Scientist: What is the starting design, and how does it sit on the target?

Colleague: It is a 93-residue minibinder against an HPF/RaiA family ribosome-associated protein from Actinomycetota. All structures and binding effects here are computed rather than measured, so they may be mistaken.

Scientist: The target sequence is MTLPDELSIVDQTLRIGAGVEPSERPAIVEHWTSLDHRLRSFDPAAVELQLTVKERDTPSQKATLEAWIAGFPRLVATSHRTDFDAAMMEVRDDLIRQITDTKQRTEPRNNKHRRDTTRHG

The starting binder is SKLDEFERLIERGHEASQARDQEAEERVDRELKAFLESLSEEERDEIVRNAPRFAKRFYMYFYRFMLRMIREGIYPDLTEQEFAELMKRIKQQ

Here is the predicted structure of the unmutated complex.
Amino acid sequence: MTLPDELSIVDQTLRIGAGVEPSERPAIVEHWTSLDHRLRSFDPAAVELQLTVKERDTPSQKATLEAWIAGFPRLVATSHRTDFDAAMMEVRDDLIRQITDTKQRTEPRNNKHRRDTTRHG
Amino acid sequence: SKLDEFERLIERGHEASQARDQEAEERVDRELKAFLESLSEEERDEIVRNAPRFAKRFYMYFYRFMLRMIREGIYPDLTEQEFAELMKRIKQQ
């Protein structure tokens, strides 16, 4: 009861970069079901994800997950965990949090909207 | 026509994207960008006016490519949000 096409926005939009083998993509997509759920309110065509991992399996490992979503600033999640699977979970969760925070900034509640004014220019 | 040529390039980009062939997709992206840069402003506007033609067959690649062109300044009078709204309406037809 999992894995249908409707759960695959991540699969449709994720580009794998350095440090990750194409054969690993299905497992990453599977582990990122929670990110897929967060992204369901967006058109998949308006989303790009890029995952790269530098110095994999060393103490200096750095995973970077970038997201471009129409109307959002570029979002960047990083992890320095040395366990690859833990790094994948950390960047996933960080990106979910950033997406949630960005959506809240565009739908203000009474207490969160200061005097306005964002910018004058 | 220019619309026919754009459509053939978009189709190649769509095919590269479906195949997960990032190198091929990057080559098509460069060709498409160069093609758009070779057009007059009116010809570029005509491509946007015909978005339903490209979206019905090549929705995801066309949409992502056009968002990148907007970000790169190829369509300075069109915002990402306006284009996203257009694409959502096309999808809902």

Which residues meet?

Colleague: The binder's fourth helix supplies most of the interface. Its Y59, M60, Y63 and L67 cover the target loop from D43 to A46, with Y59 hydrogen bonding to D43. Binder R64 and R68 meet target E48, and R71 rests on target W68. Around them, binder R20, E25 and K91 form salt bridges with target D11, R15 and D43, respectively.

Scientist: Each step is compared with the incumbent, the best design so far. What does A84->I do?

Colleague: Predicted binding is essentially unchanged, so the starting design stays. In the fifth helix, alanine only grazes target A70, while isoleucine packs against it. Binder R20 also settles against target D11, but the added contact brings no clear benefit.

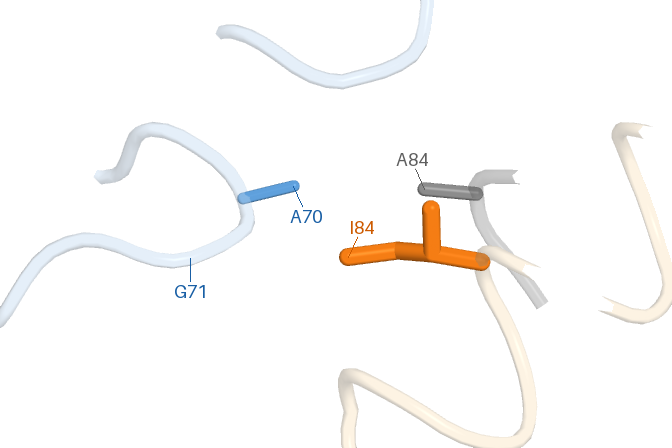
A84->I near target A70 and G71, with the old side chain gray, the new one orange and target residues blue. Here and below, any dashes link polar atoms that lie close in one sampled model; a bond that most other predictions lack is treated as absent in the text.

Scientist: And Q22->M?

Colleague: It scores far below the incumbent and is dropped. This glutamine in the second helix lightly touches target R15 and I16. With methionine, the binder has no reliable placement. Perhaps the target strand needs a hydrogen-bonding partner here, a role that suits an amide much better than a thioether.

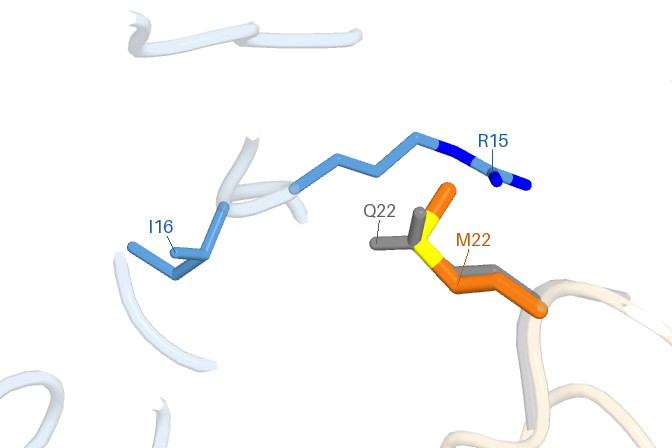
Q22->M by target R15 and I16, with the variant laid onto the earlier pose.

Scientist: What about P52->A?

Colleague: It is predicted to improve binding and becomes the incumbent. Neither residue at this third-helix position keeps contact with the target, though binder E80 gains a hydrogen bond to the backbone of target G71. Alanine generally suits helices better than proline, so the effect may come through the binder's own structure.

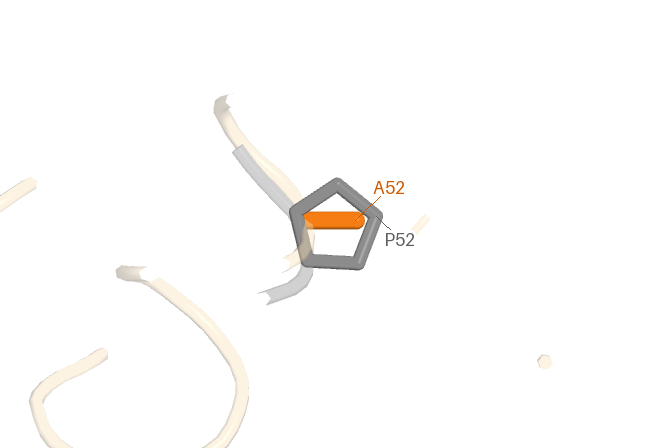
P52->A, with no target residue close enough to draw.

Scientist: How do L67->Q and R71->P fare together?

Colleague: The pair is expected to hurt badly and is discarded. In the incumbent, L67 lies against target A46 and A70, and R71 against target W68. The variant cannot be placed with confidence. Glutamine brings polarity to a nonpolar patch and proline may distort the fourth helix, but this step cannot separate the two.

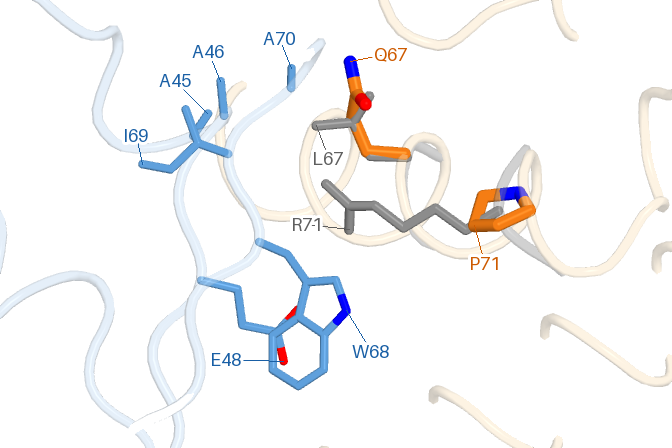
L67->Q and R71->P overlaid on the earlier pose, near target A46, E48, W68 and A70.

Scientist: And L67->A alone?

Colleague: Predicted binding is sharply reduced, so leucine stays. Again no dependable pose emerges. The target's A46 and A70 offer only methyl side chains, and the binder probably needs leucine's reach to meet them.

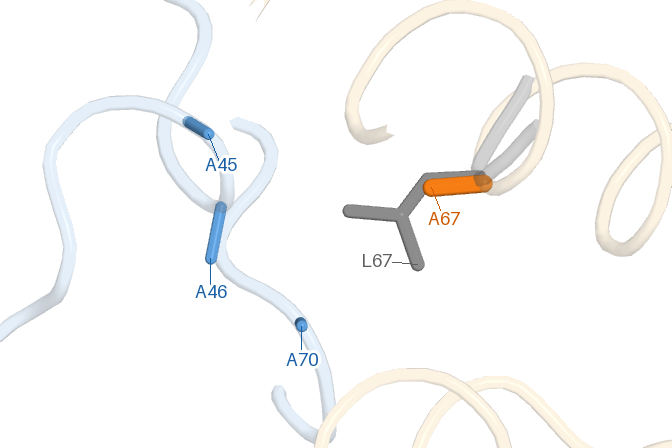
L67->A overlaid on the earlier pose, beside target A45, A46 and A70.

Scientist: What happens with Y63->G?

Colleague: The variant is predicted to bind more tightly and takes over as incumbent. Tyrosine lies across target A45 and A46, whereas glycine just brushes A45. However, neighboring binder R64 now packs against A45, and their backbones form a hydrogen bond. Removing the ring may let the helix approach the loop more closely. Binder R20 also gains packing on target D11, while E80 loses its bond to target G71 and K91 its salt bridge to target D43.

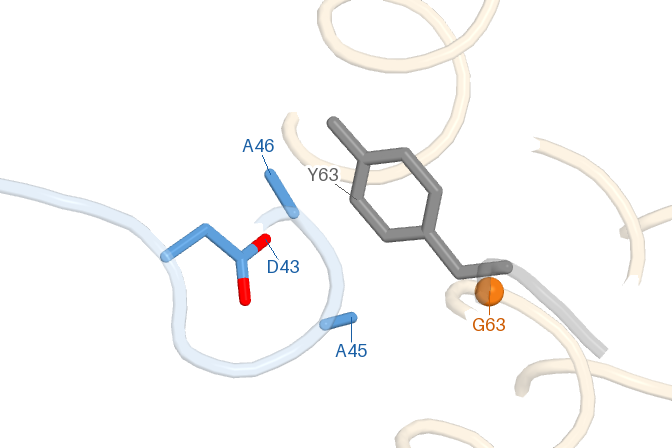
Y63->G beside target D43, A45 and A46.

Scientist: How about E80->A?

Colleague: It scores above the incumbent and is carried forward. Both residues at this fifth-helix position rest against target A70, while binder L67 loses its contact there. Alanine may spare the cost of holding a charge against a nonpolar surface, though the contacts alone do not explain the gain.

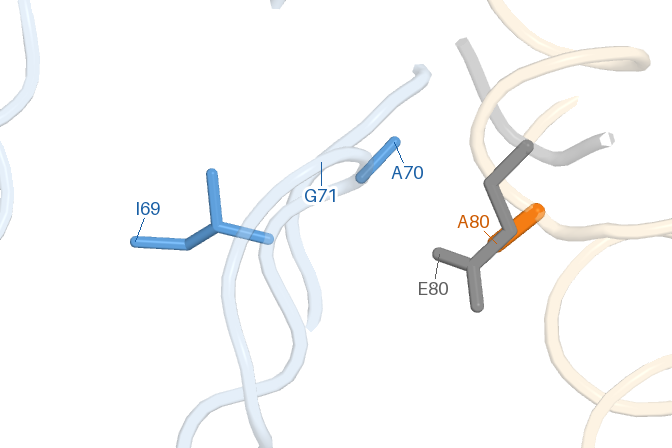
E80->A next to target I69, A70 and G71.

Scientist: What comes of R68->F with K91->R?

Colleague: They are predicted to impair binding severely, and neither is kept. Binder R68 pairs with target E48, despite the nearby positive charge of target R15, while phenylalanine finds no lasting contact. R91 makes a salt bridge to target D43, which lysine only skims. Binder R64 picks up both the E48 bridge and the closeness to R15. Losing R68's charge is a plausible cause, but neither substitution is isolated.

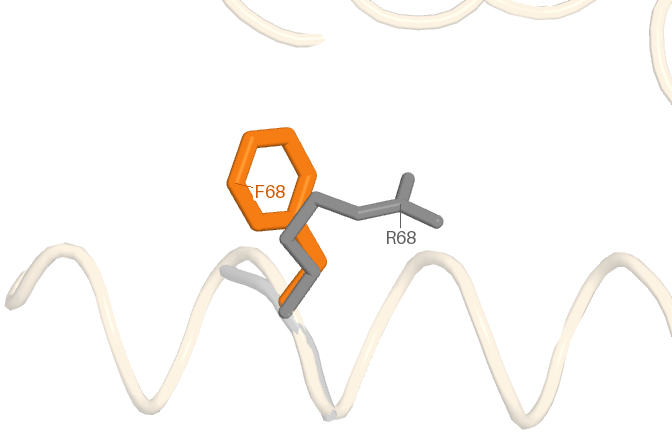
R68->F with the old binder laid onto the new pose and no target residue near enough to draw.

Scientist: And Y59->F?

Colleague: This variant is predicted to bind far more weakly, so tyrosine remains. The ring still sits on target A45, but the hydrogen bond to target D43 disappears. Since only a hydroxyl is removed, that bond to the carboxylate looks important.

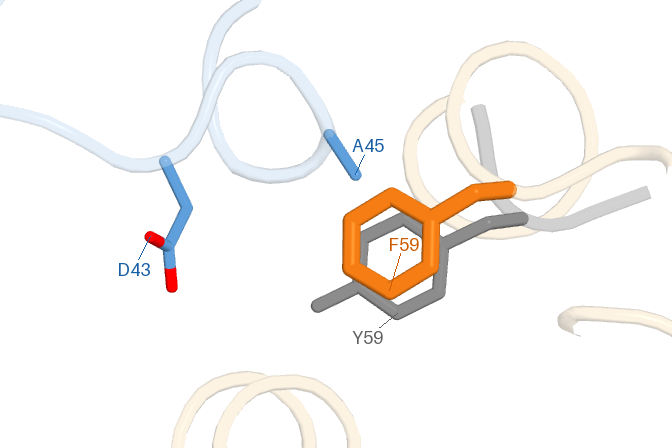
Y59->F beside target D43 and A45.

Scientist: What does K91->G do?

Colleague: It is expected to hurt and is set aside. The fifth-helix lysine has a glancing contact with target D43 that glycine lacks, and binder A80 also comes off target A70. Losing a positive charge near the aspartate, or loosening the helix, could account for it.

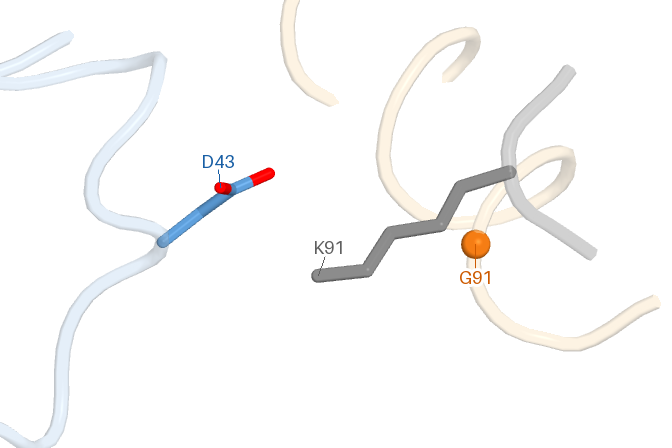
K91->G near target D43.

Scientist: How does R64->H compare?

Colleague: It scores far below the incumbent, which stands. Binder R64 hydrogen bonds to the backbone of target Q12, packs against target A45 and shares a backbone hydrogen bond with it. Histidine leaves the pose uncertain. It could in principle make the same main-chain bond, so arginine's length or charge probably helps hold the arrangement together.

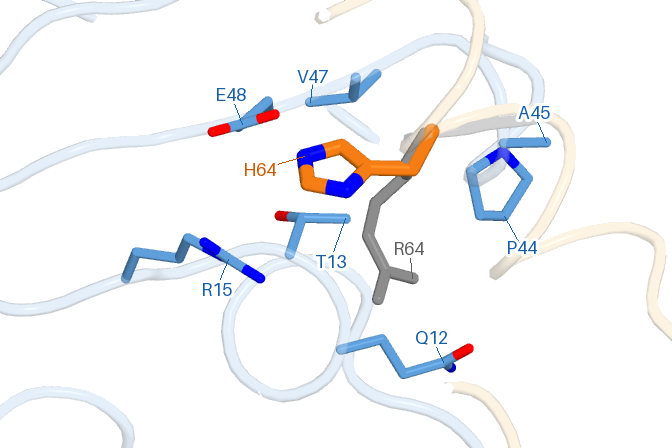
R64->H overlaid on the earlier pose, among target residues including Q12, R15, A45 and E48.

Scientist: What about E26->Q together with M87->F?

Colleague: Predicted binding is greatly reduced, and both are dropped. Position 26, in the second helix, only brushes target R15 either way. In the fifth helix, phenylalanine presses on target A45, which methionine hardly reaches. Less attraction to R15 or crowding at the loop might be responsible, but the contacts do not settle it.

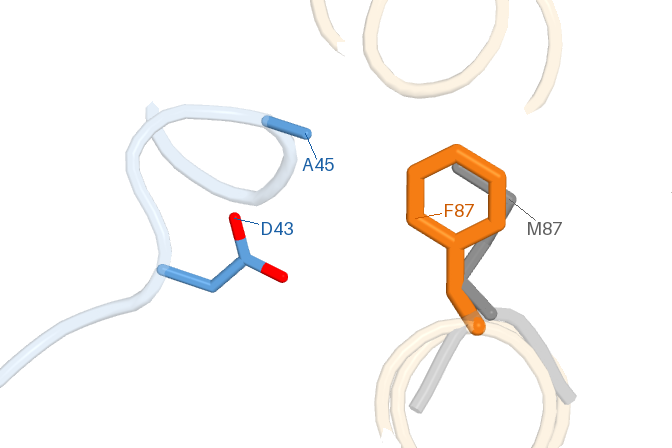
M87->F near target D43 and A45.

Scientist: And the binder's D45->Q with L86->R?

Colleague: Together they are expected to help, giving a new incumbent. They sit in the third and fifth helices, and neither position holds a target contact before or after. The pair makes the binder more positive, but the interface offers no explanation, and neither substitution can take the credit alone.

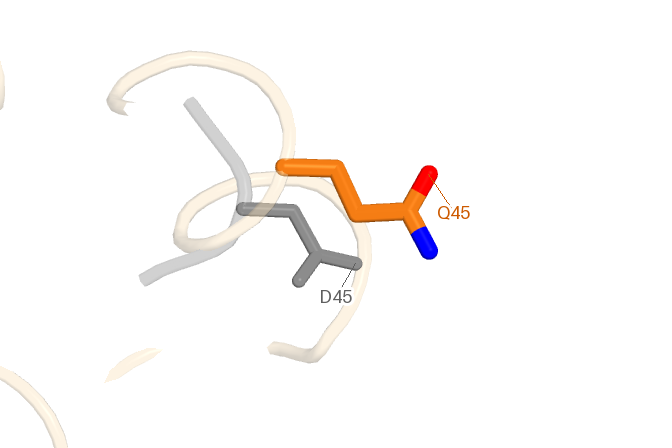
D45->Q, with no target residue within drawing range.

Scientist: What is the effect of R71->L?

Colleague: It is predicted to impair binding greatly, so arginine is retained. In this incumbent, binder R71 both lies on target W68 and forms a salt bridge with target E48. Leucine keeps only the packing, which suggests that the charge matters. New packing by binder R20, E25 and R64 on target R25, R15 and E48, respectively, does not compensate.

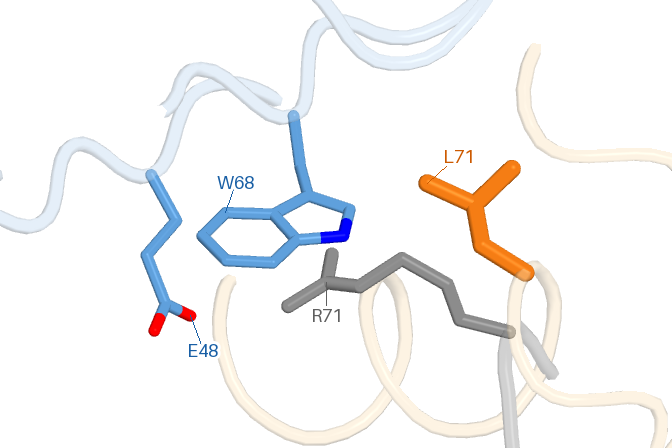
R71->L beside target E48 and W68.

Scientist: How do Y59->R and L67->W do?

Colleague: The pair scores far below the incumbent and is left behind. R59 replaces the hydrogen bond to target D43 with a salt bridge and still touches target A45. W67 covers target A46 and A70, as leucine does in this incumbent. Yet binder R64 loses its packing and backbone bond with A45. One or both new side chains may prop the helix away from the loop.

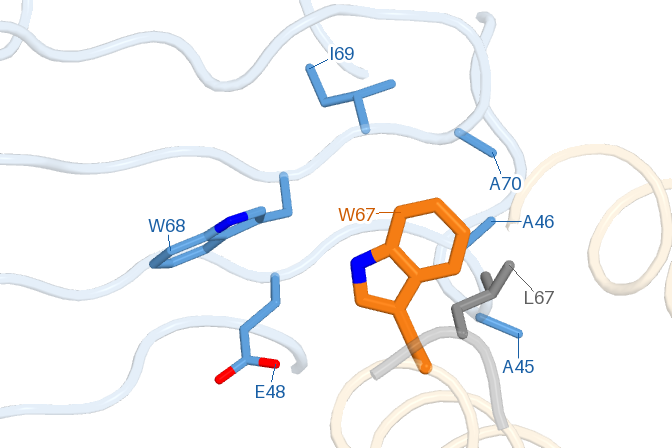
L67->W among target residues including A45, A46, W68 and A70.

Scientist: What about M60->V with K88->Q?

Colleague: Predicted binding is improved, and both join the incumbent. Methionine reaches target Q12, P44 and A45, while the shorter valine keeps only P44. In the fifth helix, Q88 packs against target D43 and hydrogen bonds to it, where lysine makes scant contact. Binder R64 also comes against target T13 and near the like charge of R15. The added bond may outweigh the lost packing, though the two effects are not separated.

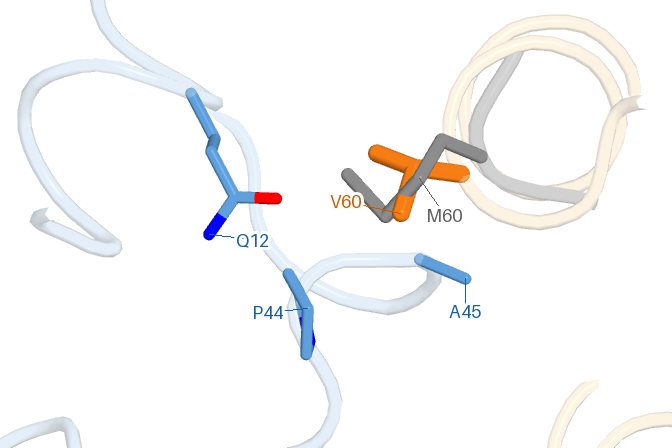
M60->V beside target Q12, P44 and A45.

Scientist: And E25->Q in the binder?

Colleague: That variant is predicted to bind more weakly, so glutamate stays. Its salt bridge from the second helix to target R15 dwindles to a light touch. Glutamine is nearly the same size, which points to the negative charge as the useful feature.

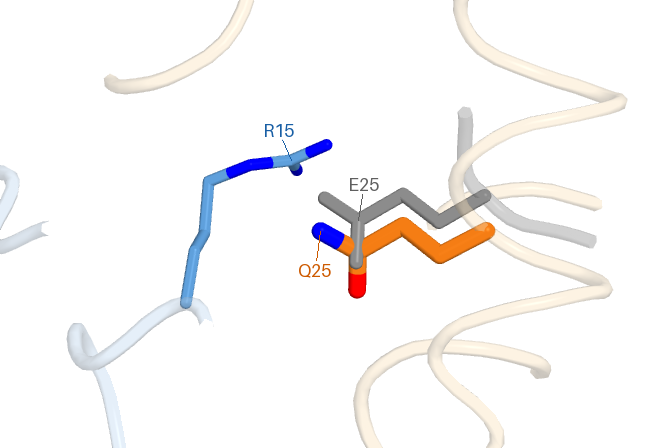
E25->Q next to target R15.

Scientist: Which design comes out best overall?

Colleague: The one carrying D45->Q, P52->A, M60->V, Y63->G, E80->A, L86->R and K88->Q. It is predicted to bind far more tightly than the start, with a confidently modelled interface.

Its sequence is SKLDEFERLIERGHEASQARDQEAEERVDRELKAFLESLSEEERQEIVRNAARFAKRFYVYFGRFMLRMIREGIYPDLTAQEFAERMQRIKQQ

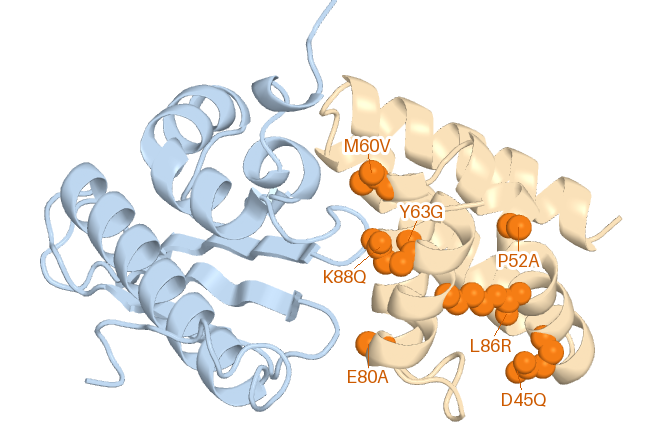
The final complex, with the target pale blue, the binder pale orange and side chains that differ from the start as orange spheres.

Scientist: So what does this target want from a binder?

Colleague: The predictions favor a helix fitted closely to the target loop from D43 to A46. On the binder, that means tyrosine at 59 to hydrogen bond with D43, glycine rather than tyrosine at 63, arginine at 64 against A45, and leucine at 67 to reach A46. Binder V60 and A80 give compact packing on target P44 and A70, and Q88 gives D43 another partner, although V60 and Q88 are supported only as a pair.

Around that core, they favor complementary polar groups: binder arginines at 68 and 71 near target E48 and W68, and R20 at target D11. Binder E25 and D29 form salt bridges with target R15 in the final model, and Q22 hydrogen bonds to the backbone of target I16. They argue against shortening L67, replacing K91 with glycine, and trading the polar groups of Q22, Y59 or R71 for nonpolar ones. Added bulk against the loop also looks risky, though that evidence comes mostly from paired substitutions.